# Reading a minibinder's interface with an aphid DUF4806 protein

The target is a DUF4806 domain-containing protein from Aphidinae: MLTIKYEIKSIHEKLDIIIQRDEENTLTKTSESQLLYDTCFIDDKLPIKSQENLQEFENELSIDKNYRHQLVKRLSSVGGKSIKIMVKRIMTLMFTPELLCKFSYNGRGNKKCSFEKLLVNKIIFESVKTIKKFAASDNSTNEVEQVIKYVLIQTTFCFGQSALPRGCRSPYF

The starting design is a minibinder of 68 residues: NPPNRAITPAEYELMMDLLLEALMKNRFSEDELMELLMELAESVKGGRGGRESLERVIEEFLARRAAQ

Here is the predicted structure of the unmutated complex.
């Protein structure tokens, strides 16, 4: 038991050294790689249209720090006069209404997934906080959360479950 | 005015703007947000879709919540 734990710790320490060395080499090539990465991959994957595509996107974000960083930068570039405008623009850029209808913020409701638990949710908050005027506000985190809730509810109200995608609702909802 | 009529683009825009204004000033649960949105939509469909009418719906909603 203790011998195995010591061996695992030693392997982990060696892997950290190798990862750190590899990350330093990657950073020295960063400018060209990030430019190509930005132009080829993030915008080509947006908007995310299905839960399957979202899961693939989430998996990539969890293992690739450069991919996550590029998404933060991409969403930060959306901008806006207010947190309200910026977050609404981000939500429109990232997700189709069909996908958003499958979510609630806290996962409340039968068969709704939690948006709050997603990495993309955390990245939206990070992206808004890169904007100096929004980062300075103590209320900015609450405002981002409230706008996300609004978008999810509005989408559900207008679009609904797949069982009622048409015919039963106003074309303006 | 018949019930369940289509909400016009202008009516939709106004009710959603007022909802979001209320949301930026108040913390709502998702259930409260859906309930308020439904009340706004019913007011619009019932022919009470002017700004003053919708603001009153929001005020009365907030008052009911505060009385809890």
């Amino acid at each position: 038991m203790l011998t195995i734990k010591y061996e695992i710790k030693s392997i982990h320490e060696k892997l950290d050294i190798i990862i750190q060395r590899d990350e330093e080499n990657t950073l020295t090539k960063t400018s060209e790689s990030q430019l190509l990465y930005d132009t080829c991959f993030i915008d080509d994957k947006l908007p995310i249209k299905s839960q399957e595509n979202l899961q693939e996107f989430e998996n990539e974000l969890s293992i690739d720090k450069n991919y996550r960083h590029q998404l933060v930068k991409r969403l930060s570039s959306v901008g806006g006069k207010s947190i309200k405008i910026m977050v609404k623009r981000i939500m429109t850029l990232m997700f189709t209404p069909e996908l958003l209808c499958k979510f609630s913020y806290n996962g409340r409701g039968n068969k709704k997934c939690s948006f709050e638990k997603l990495l993309v949710n955390k990245i939206i908050f990070e992206s808004v906080k890169t904007i100096k005027k929004f980062a300075a506000s103590d209320n900015s985190t609450n405002e981002v959360e409230q706008v996300i809730k609004y978008v999810l509810i509005q989408t559900t109200f207008c679009f609904g479950q797949s069982a009622l995608p048409r015919g039963c609702r106003s074309p303006y909802f | 005015n018949p019930p369940n009529r289509a909400i016009t683009p202008a009516e939709y825009e106004l009710m959603m703007d007022l909802l979001l204004e209320a949301l930026m000033k108040n913390r709502f649960s998702e259930d409260e947000l859906m309930e308020l949105l439904m009340e706004l939509a019913e007011s619009v469909k019932g022919g009470r879709g002017g700004r003053e009418s919708l603001e009153r719906v929001i005020e009365e909603f907030l008052a009911r919540r505060a009385a809890q």

The site centres on a target helix running from N142 to F157, flanked by target K84 and a loop around target Y105. The binder meets it with its first two helices and the loop between them. All structures and binding effects here are computed, not measured.

Every mutation is in the binder and is made on the working design, the best so far, which stays in place until a variant outranks it.

## I7F+F28S+L37K

Binder loop residue I7 grazes target Y172, and F28, between the helices, makes a backbone hydrogen bond to target K149. L37, in helix 2, rests on target F157. Could I7F+F28S+L37K weaken the interaction?

Prediction: Yes, it likely weakens it greatly. No reliable pose emerges. A charge against target F157 is a plausible cause, but the mutations cannot be judged separately.

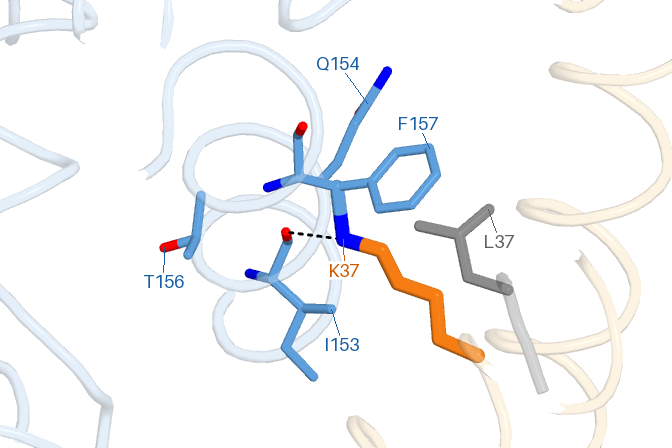
L37K near target I153 and F157, with the old side chain gray, the new one orange and target residues blue. Only one of the repeated predictions is pictured each time, with dashes for its possible hydrogen bonds; the text goes by what most predictions agree on, which may be fewer bonds.

## L20D+D31E+L37D

Binder L20, in helix 1, lies against target K84 and Y150. In helix 2, D31 forms a salt bridge with target R108, and L37 meets target F157. What does L20D+D31E+L37D do to affinity?

Prediction: It lowers it sharply. The binder cannot be placed with confidence. D31E preserves its charge, so suspicion falls on the aspartates, which are costly to bury where leucines sat.

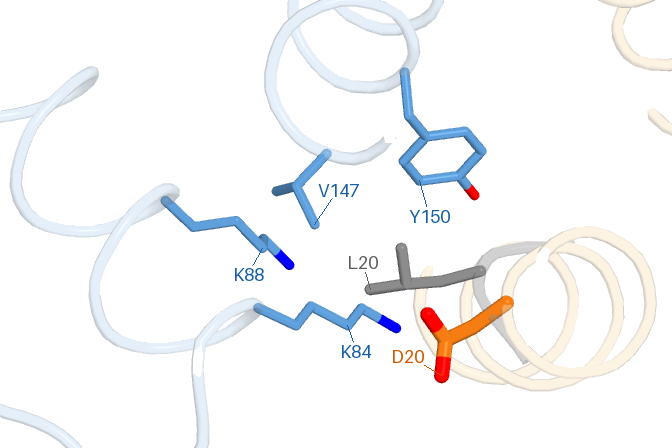
L20D beside target K84, V147 and Y150.

## E30T

Binder E30, early in helix 2, touches target S104, Y105 and K149 and hydrogen bonds to the backbone of target Y105 and N106. Is the E30T variant worse at binding than the working design?

Prediction: Yes, it is worse. Its pose is uncertain. Short, branched threonine may offer the target loop neither a carboxylate's hydrogen bonds nor much packing surface.

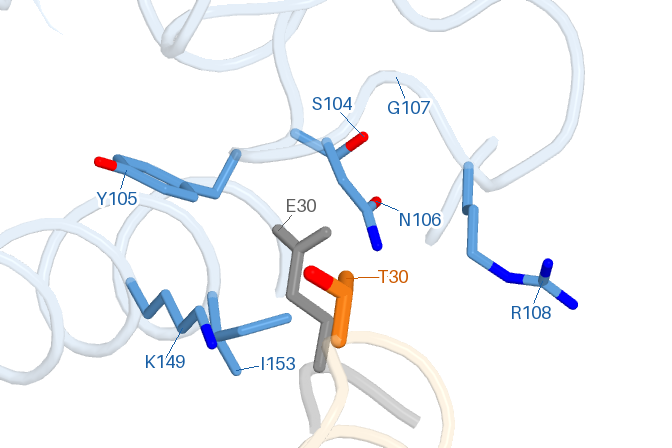
E30T with target S104, Y105, N106 and K149.

## L20K

Lysine replaces the helix 1 leucine that contacts target K84 and Y150. How should we understand the effect of L20K on recognition of the target?

Prediction: Recognition suffers badly. There is no dependable pose. The likely costs are lost nonpolar packing and repulsion from target K84.

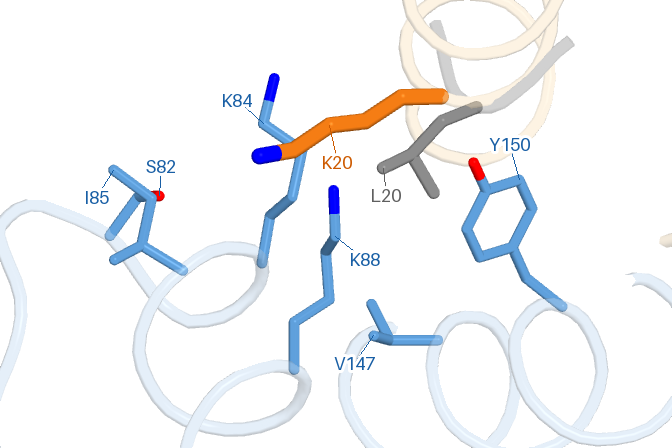
L20K laid onto the earlier design's pose, near target K84, K88 and Y150.

## I7F+L19K+D31Y

Binder I7 brushes target Y172, L19 in helix 1 leans on target Y150, and D31 pairs with target R108. Would one anticipate I7F+L19K+D31Y to bind less well than the working design?

Prediction: Yes, much weaker binding is anticipated. No clear binding geometry appears. A charge beside target Y150 or the loss of the salt bridge could contribute, though neither is isolated.

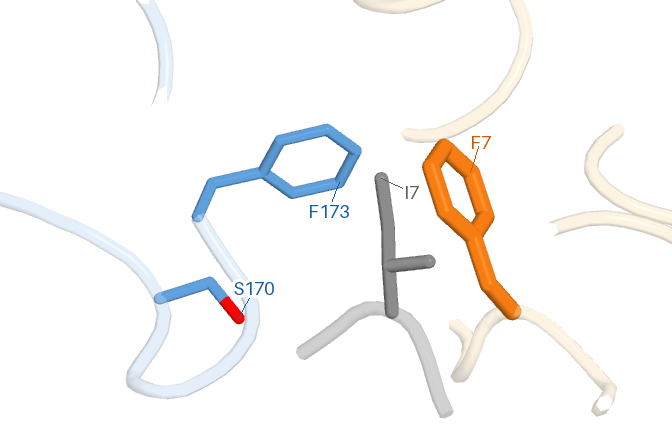
I7F laid onto the earlier design's pose, with target S170 and F173.

## L37Y

An aromatic ring replaces the helix 2 leucine that sits against target F157. Would L37Y be a gain or a loss for binding?

Prediction: A loss. Y37 still meets target F157, but the pose shifts. Binder M34 trades target I153 for F157, binder Y12 loses its hydrogen bond to target Q154, and binder L19 leaves target Y150. The ring may be too bulky to fit without displacing the binder.

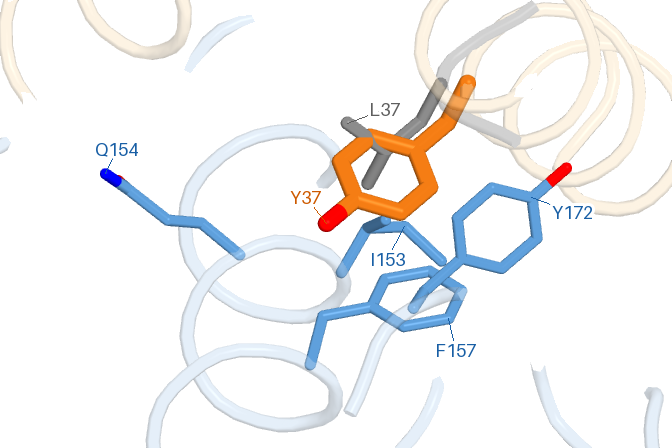
L37Y among target I153, Q154, F157 and Y172.

## L37I

The same leucine on target F157 now becomes its isomer. Could L37I weaken the interaction?

Prediction: Unlikely; it should stay similar. I37 keeps that contact, while binder A41 gains target F173 and binder E30 leaves target K149. Matching leucine's size and nonpolar character seems to suffice.

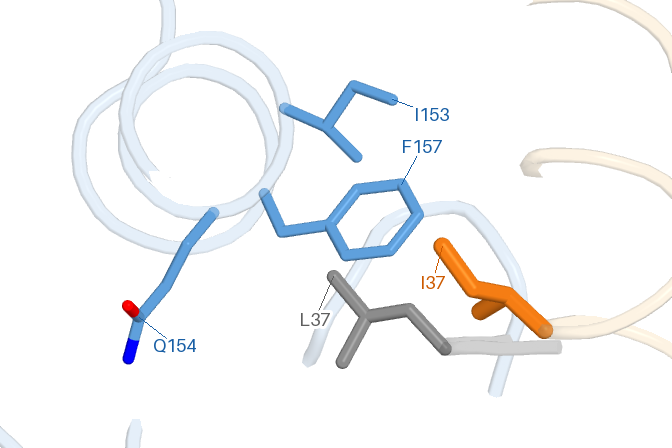
L37I with target I153, Q154 and F157.

## I7W

Binder I7, in the opening loop, makes only glancing contact with target Y172. What does the much larger side chain of I7W do to affinity?

Prediction: Nothing meaningful; affinity holds steady. W7 reaches target F157, and binder R27 settles against target N142. The contacts do not explain why this brings no benefit.

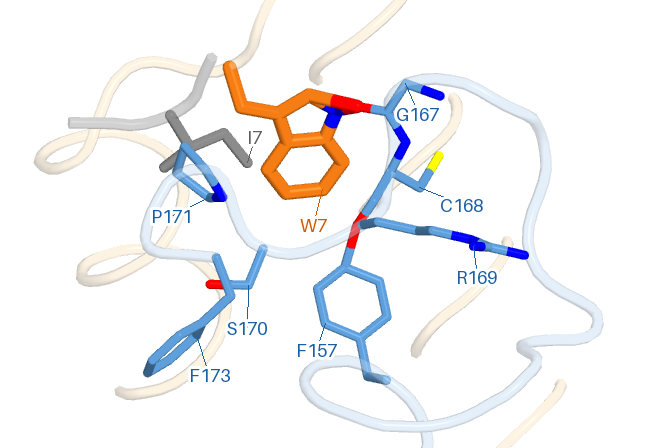
I7W near target F157, C168 and F173.

## A6L

Binder A6, in the same loop, has no lasting contact with the target. Is the A6L variant worse at binding than the working design?

Prediction: No, it is equivalent. L6 merely skims target R169, probably burying too little surface to matter.

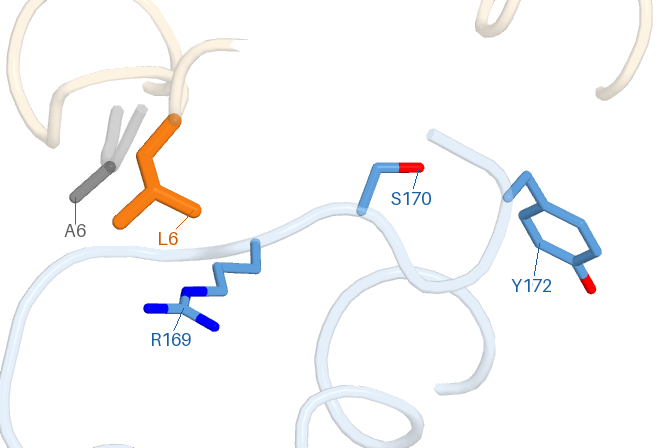
A6L with target R169, S170 and Y172.

## L33G

Binder L33, in helix 2, presses against target K149 and I153, and glycine removes its side chain. How does L33G affect recognition of the target?

Prediction: Recognition improves greatly. G33 hardly reaches target I153, and the pose shifts. Binder D17 gains a salt bridge with target K84, while binder M24 and R27 gain packing against target Q146 and N142, respectively. Some helix 1 packing is lost, including L19 on target Y150.

Glycine usually destabilises a helix, but here removing bulk may let the binder seat itself more favourably. L33G enters the working design.

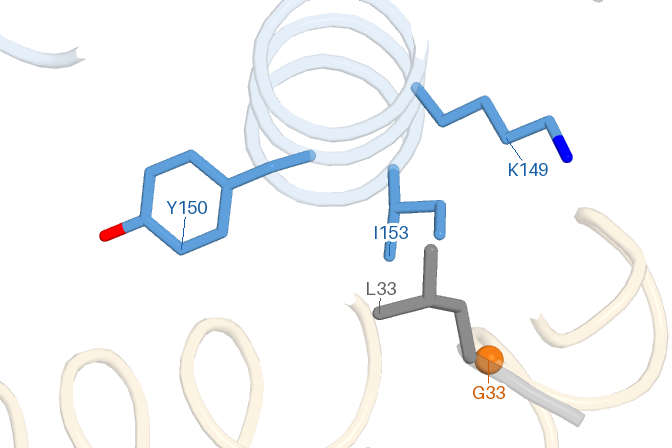
L33G beside target K149, Y150 and I153.

## L23M

In the working design, helix 1 residue L23 rests on target Y150. Would one anticipate L23M to bind less well?

Prediction: No; one would anticipate better binding. M23 spans target K149, Y150 and I153. Binder L19 regains target Y150, and binder M24 trades target Q146 for V147 and adds a backbone hydrogen bond to target N142, although binder M34 leaves target F157. Flexible, unbranched methionine probably follows this surface more closely. L23M is carried forward.

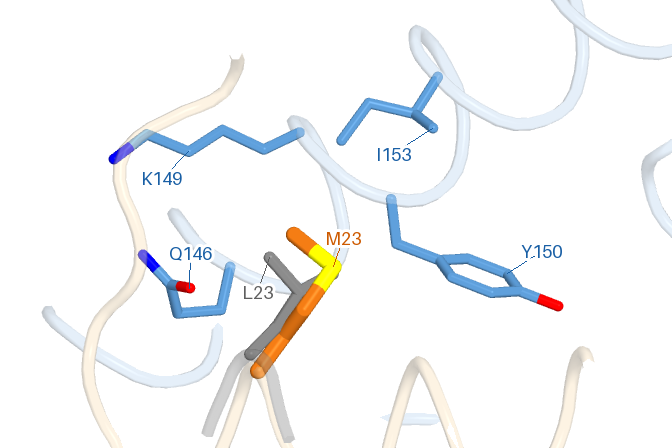
L23M among target Q146, K149, Y150 and I153.

## K45R

Binder K45, late in helix 2, only brushes target Q161 and A163. Would K45R be a gain or a loss for binding?

Prediction: Neither one. R45 finds no stable partner, suggesting that this charge-preserving swap is too peripheral to count. K45 stays.

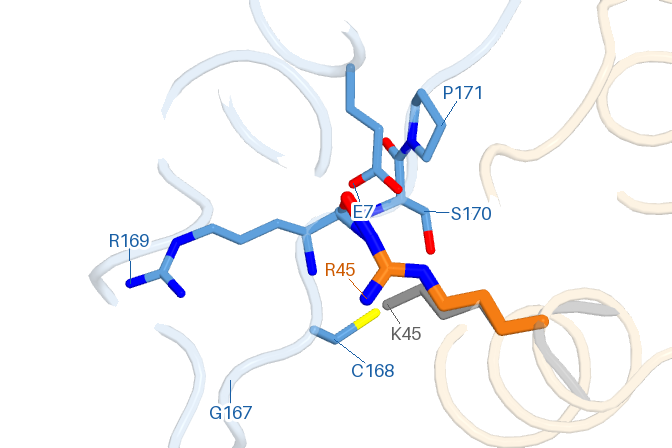
K45R near target E7, C168 and R169, with the old binder laid onto the new pose.

## I7Q+R27V+L37S

Binder I7 now shares a backbone hydrogen bond with target A163. Loop residue R27 touches and hydrogen bonds to target N142, and L37 covers target I153 and F157. Could I7Q+R27V+L37S weaken the interaction?

Prediction: Yes, it likely weakens it. Q7 meets target P165, V27 loses the hydrogen bond, and S37 keeps target F157 but not I153. Binder Y12 also lets go of target Q154 and F157. The shorter side chains at 27 and 37 may share the blame.

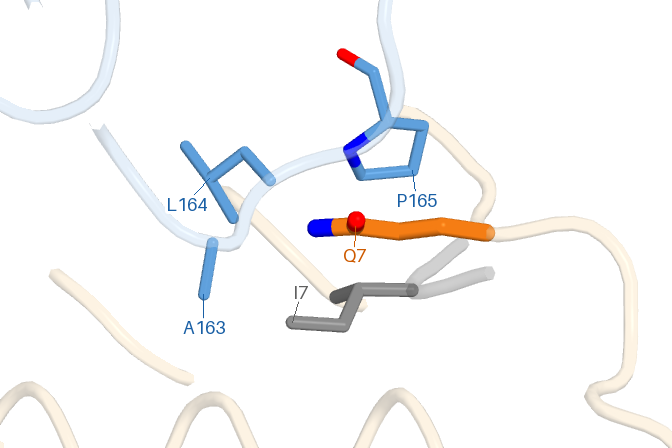
I7Q with target A163, L164 and P165.

## M24I

Binder M24, late in helix 1, lies against target E143 and V147 and makes a backbone hydrogen bond to target N142. What does M24I do to affinity?

Prediction: It lowers it steeply. No trustworthy pose is available to show why. Isoleucine branches next to the backbone and may fit poorly as this particular design sits on the target.

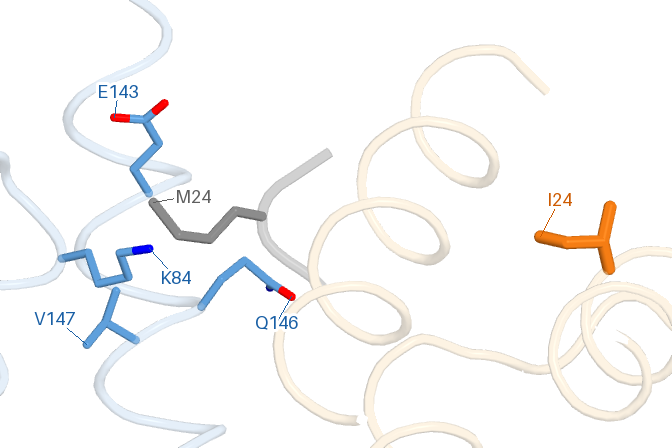
M24I laid onto the earlier design's pose, near target E143, Q146 and V147.

## E30D

Binder E30 now contacts target S104 and I153 and hydrogen bonds to the backbone of target Y105. Is the E30D variant worse at binding than the working design?

Prediction: No, it is equivalent. D30 nestles against target Y105 and N106 and hydrogen bonds to their backbone. This hold on the loop may offset the shorter acid's lost packing. E30 stays.

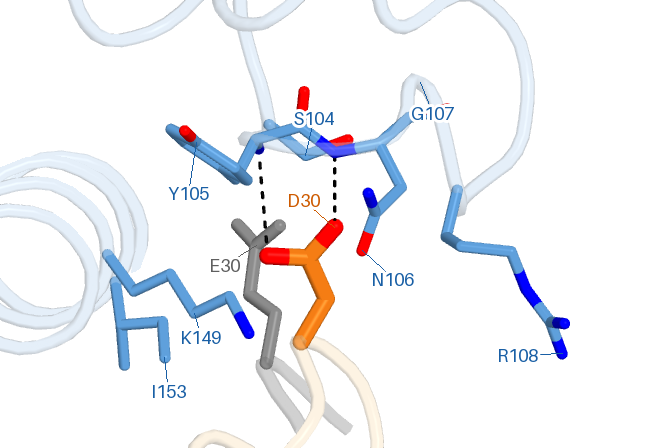
E30D with target S104, Y105, N106 and I153.

## Y12F+R27K+S29M

Binder Y12, in helix 1, hydrogen bonds to target Q154 and touches target F157, L164 and C168. In the connecting loop, R27 holds target N142 and S29 grazes target K149. What effect should Y12F+R27K+S29M have on recognition?

Prediction: Recognition suffers severely. The pose shifts, F12 retains only target F157, and K27 disengages. M29 gains packing and a backbone hydrogen bond with target Q146, but binder I7, M15 and L19 lose contacts. Removing the tyrosine hydroxyl and arginine's hydrogen-bonding group may both matter.

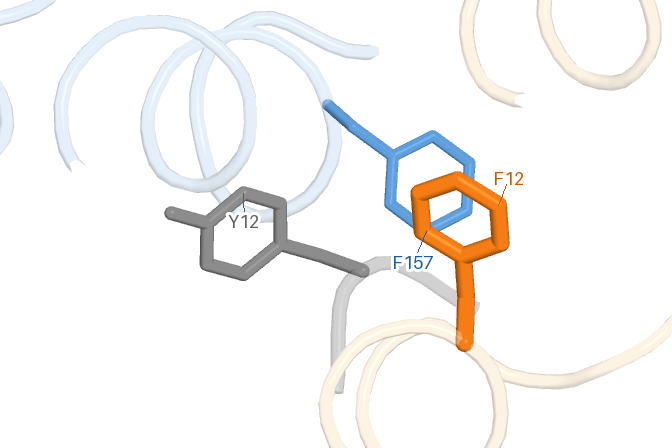
Y12F beside target F157, with the old binder laid onto the new pose.

## M24I+E30Y+G46Q

Binder M24 engages target N142, E143 and V147, while E30 engages target S104, Y105 and I153. G46, in helix 2, has no persistent target contact. Would one anticipate M24I+E30Y+G46Q to bind less well than the working design?

Prediction: No; one would anticipate better binding. I24 keeps the backbone hydrogen bond to target N142 and sits against target E143 and Q146. Y30 gives up the bond to target Y105 but covers target S104, L152 and I153. Q46 finds no partner, and binder M23 adds target Q146.

M24I alone ranks far worse, so its effect seems to depend on its company. The tyrosine's broad packing surface may compensate, but no design isolates it. All three mutations are carried forward.

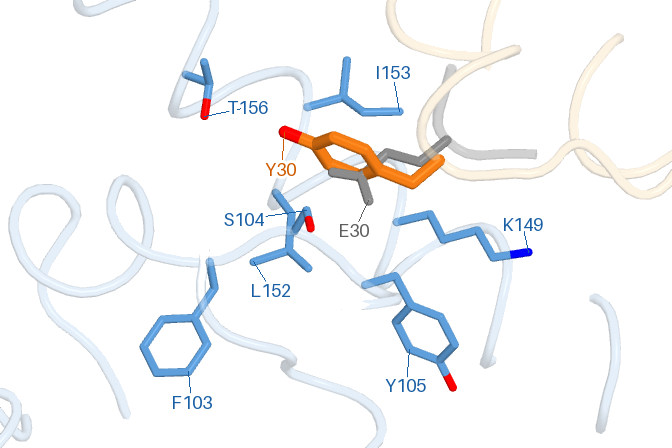
E30Y among target S104, Y105, L152 and I153.

## N4Y

Binder N4, in the opening loop, lightly touches target S162. Would N4Y be a gain or a loss for binding?

Prediction: Neither one. Y4 makes no sustained contact, so its ring presumably remains in solvent. N4 stays.

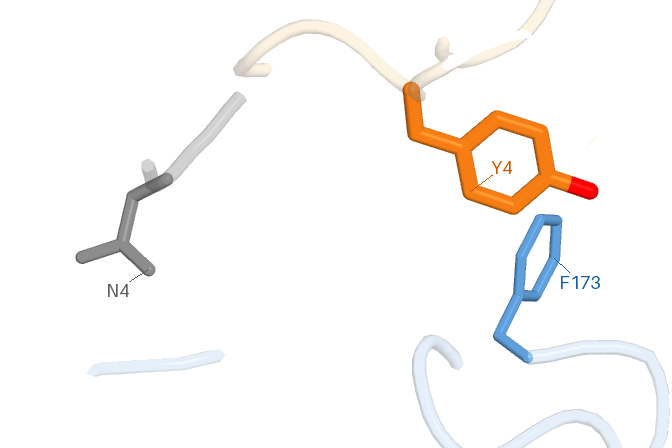
N4Y with target F173, the old binder laid onto the new pose.

## L23M+M24I+E30Y+L33G+G46Q

The best design overall has a confidently modelled interface and is predicted to bind far better than the start: NPPNRAITPAEYELMMDLLLEAMIKNRFSYDEGMELLMELAESVKQGRGGRESLERVIEEFLARRAAQ

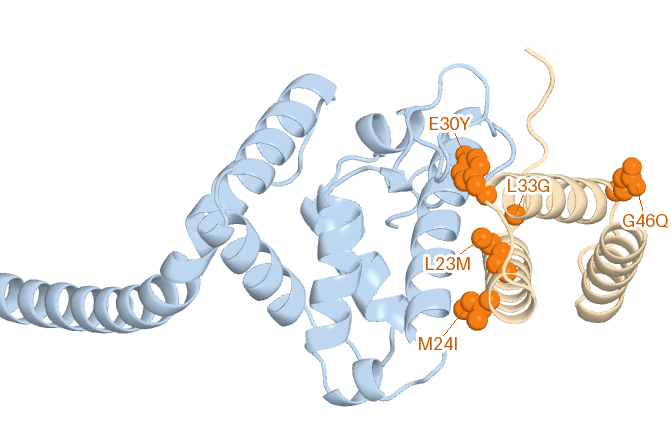
The whole final complex, target pale blue and binder pale orange, with side chains that differ from the start as orange spheres.

## What does this target want from a binder?

The predictions favor nonpolar cover along the target helix. In binder helix 1, that means leucine at 20 against target V147 and Y150, and flexible methionine at 23 reaching target I153. In helix 2, they favor a medium aliphatic residue at 37, joining M38 and A41 on target F157, and glycine rather than leucine at 33. Binder position 30 accepts an acid directed at the target loop or, in the final combination, tyrosine against target L152 and I153.

Around this core, the favored polar links are binder Y12 to target Q154 and binder D17 to target K84, with binder R27 beside target N142 and backbone hydrogen bonds from binder positions 7, 24 and 28. The single mutations at binder positions 4, 6, 7 and 45 make little predicted difference.

The predictions argue against lysine at binder position 20, threonine at 30, tyrosine at 37 and M24I on its own. Less directly, because the evidence comes from combined mutations, they also discourage charges at 19 and 37, aspartate at 20, serine at 37, and replacing binder Y12 or R27.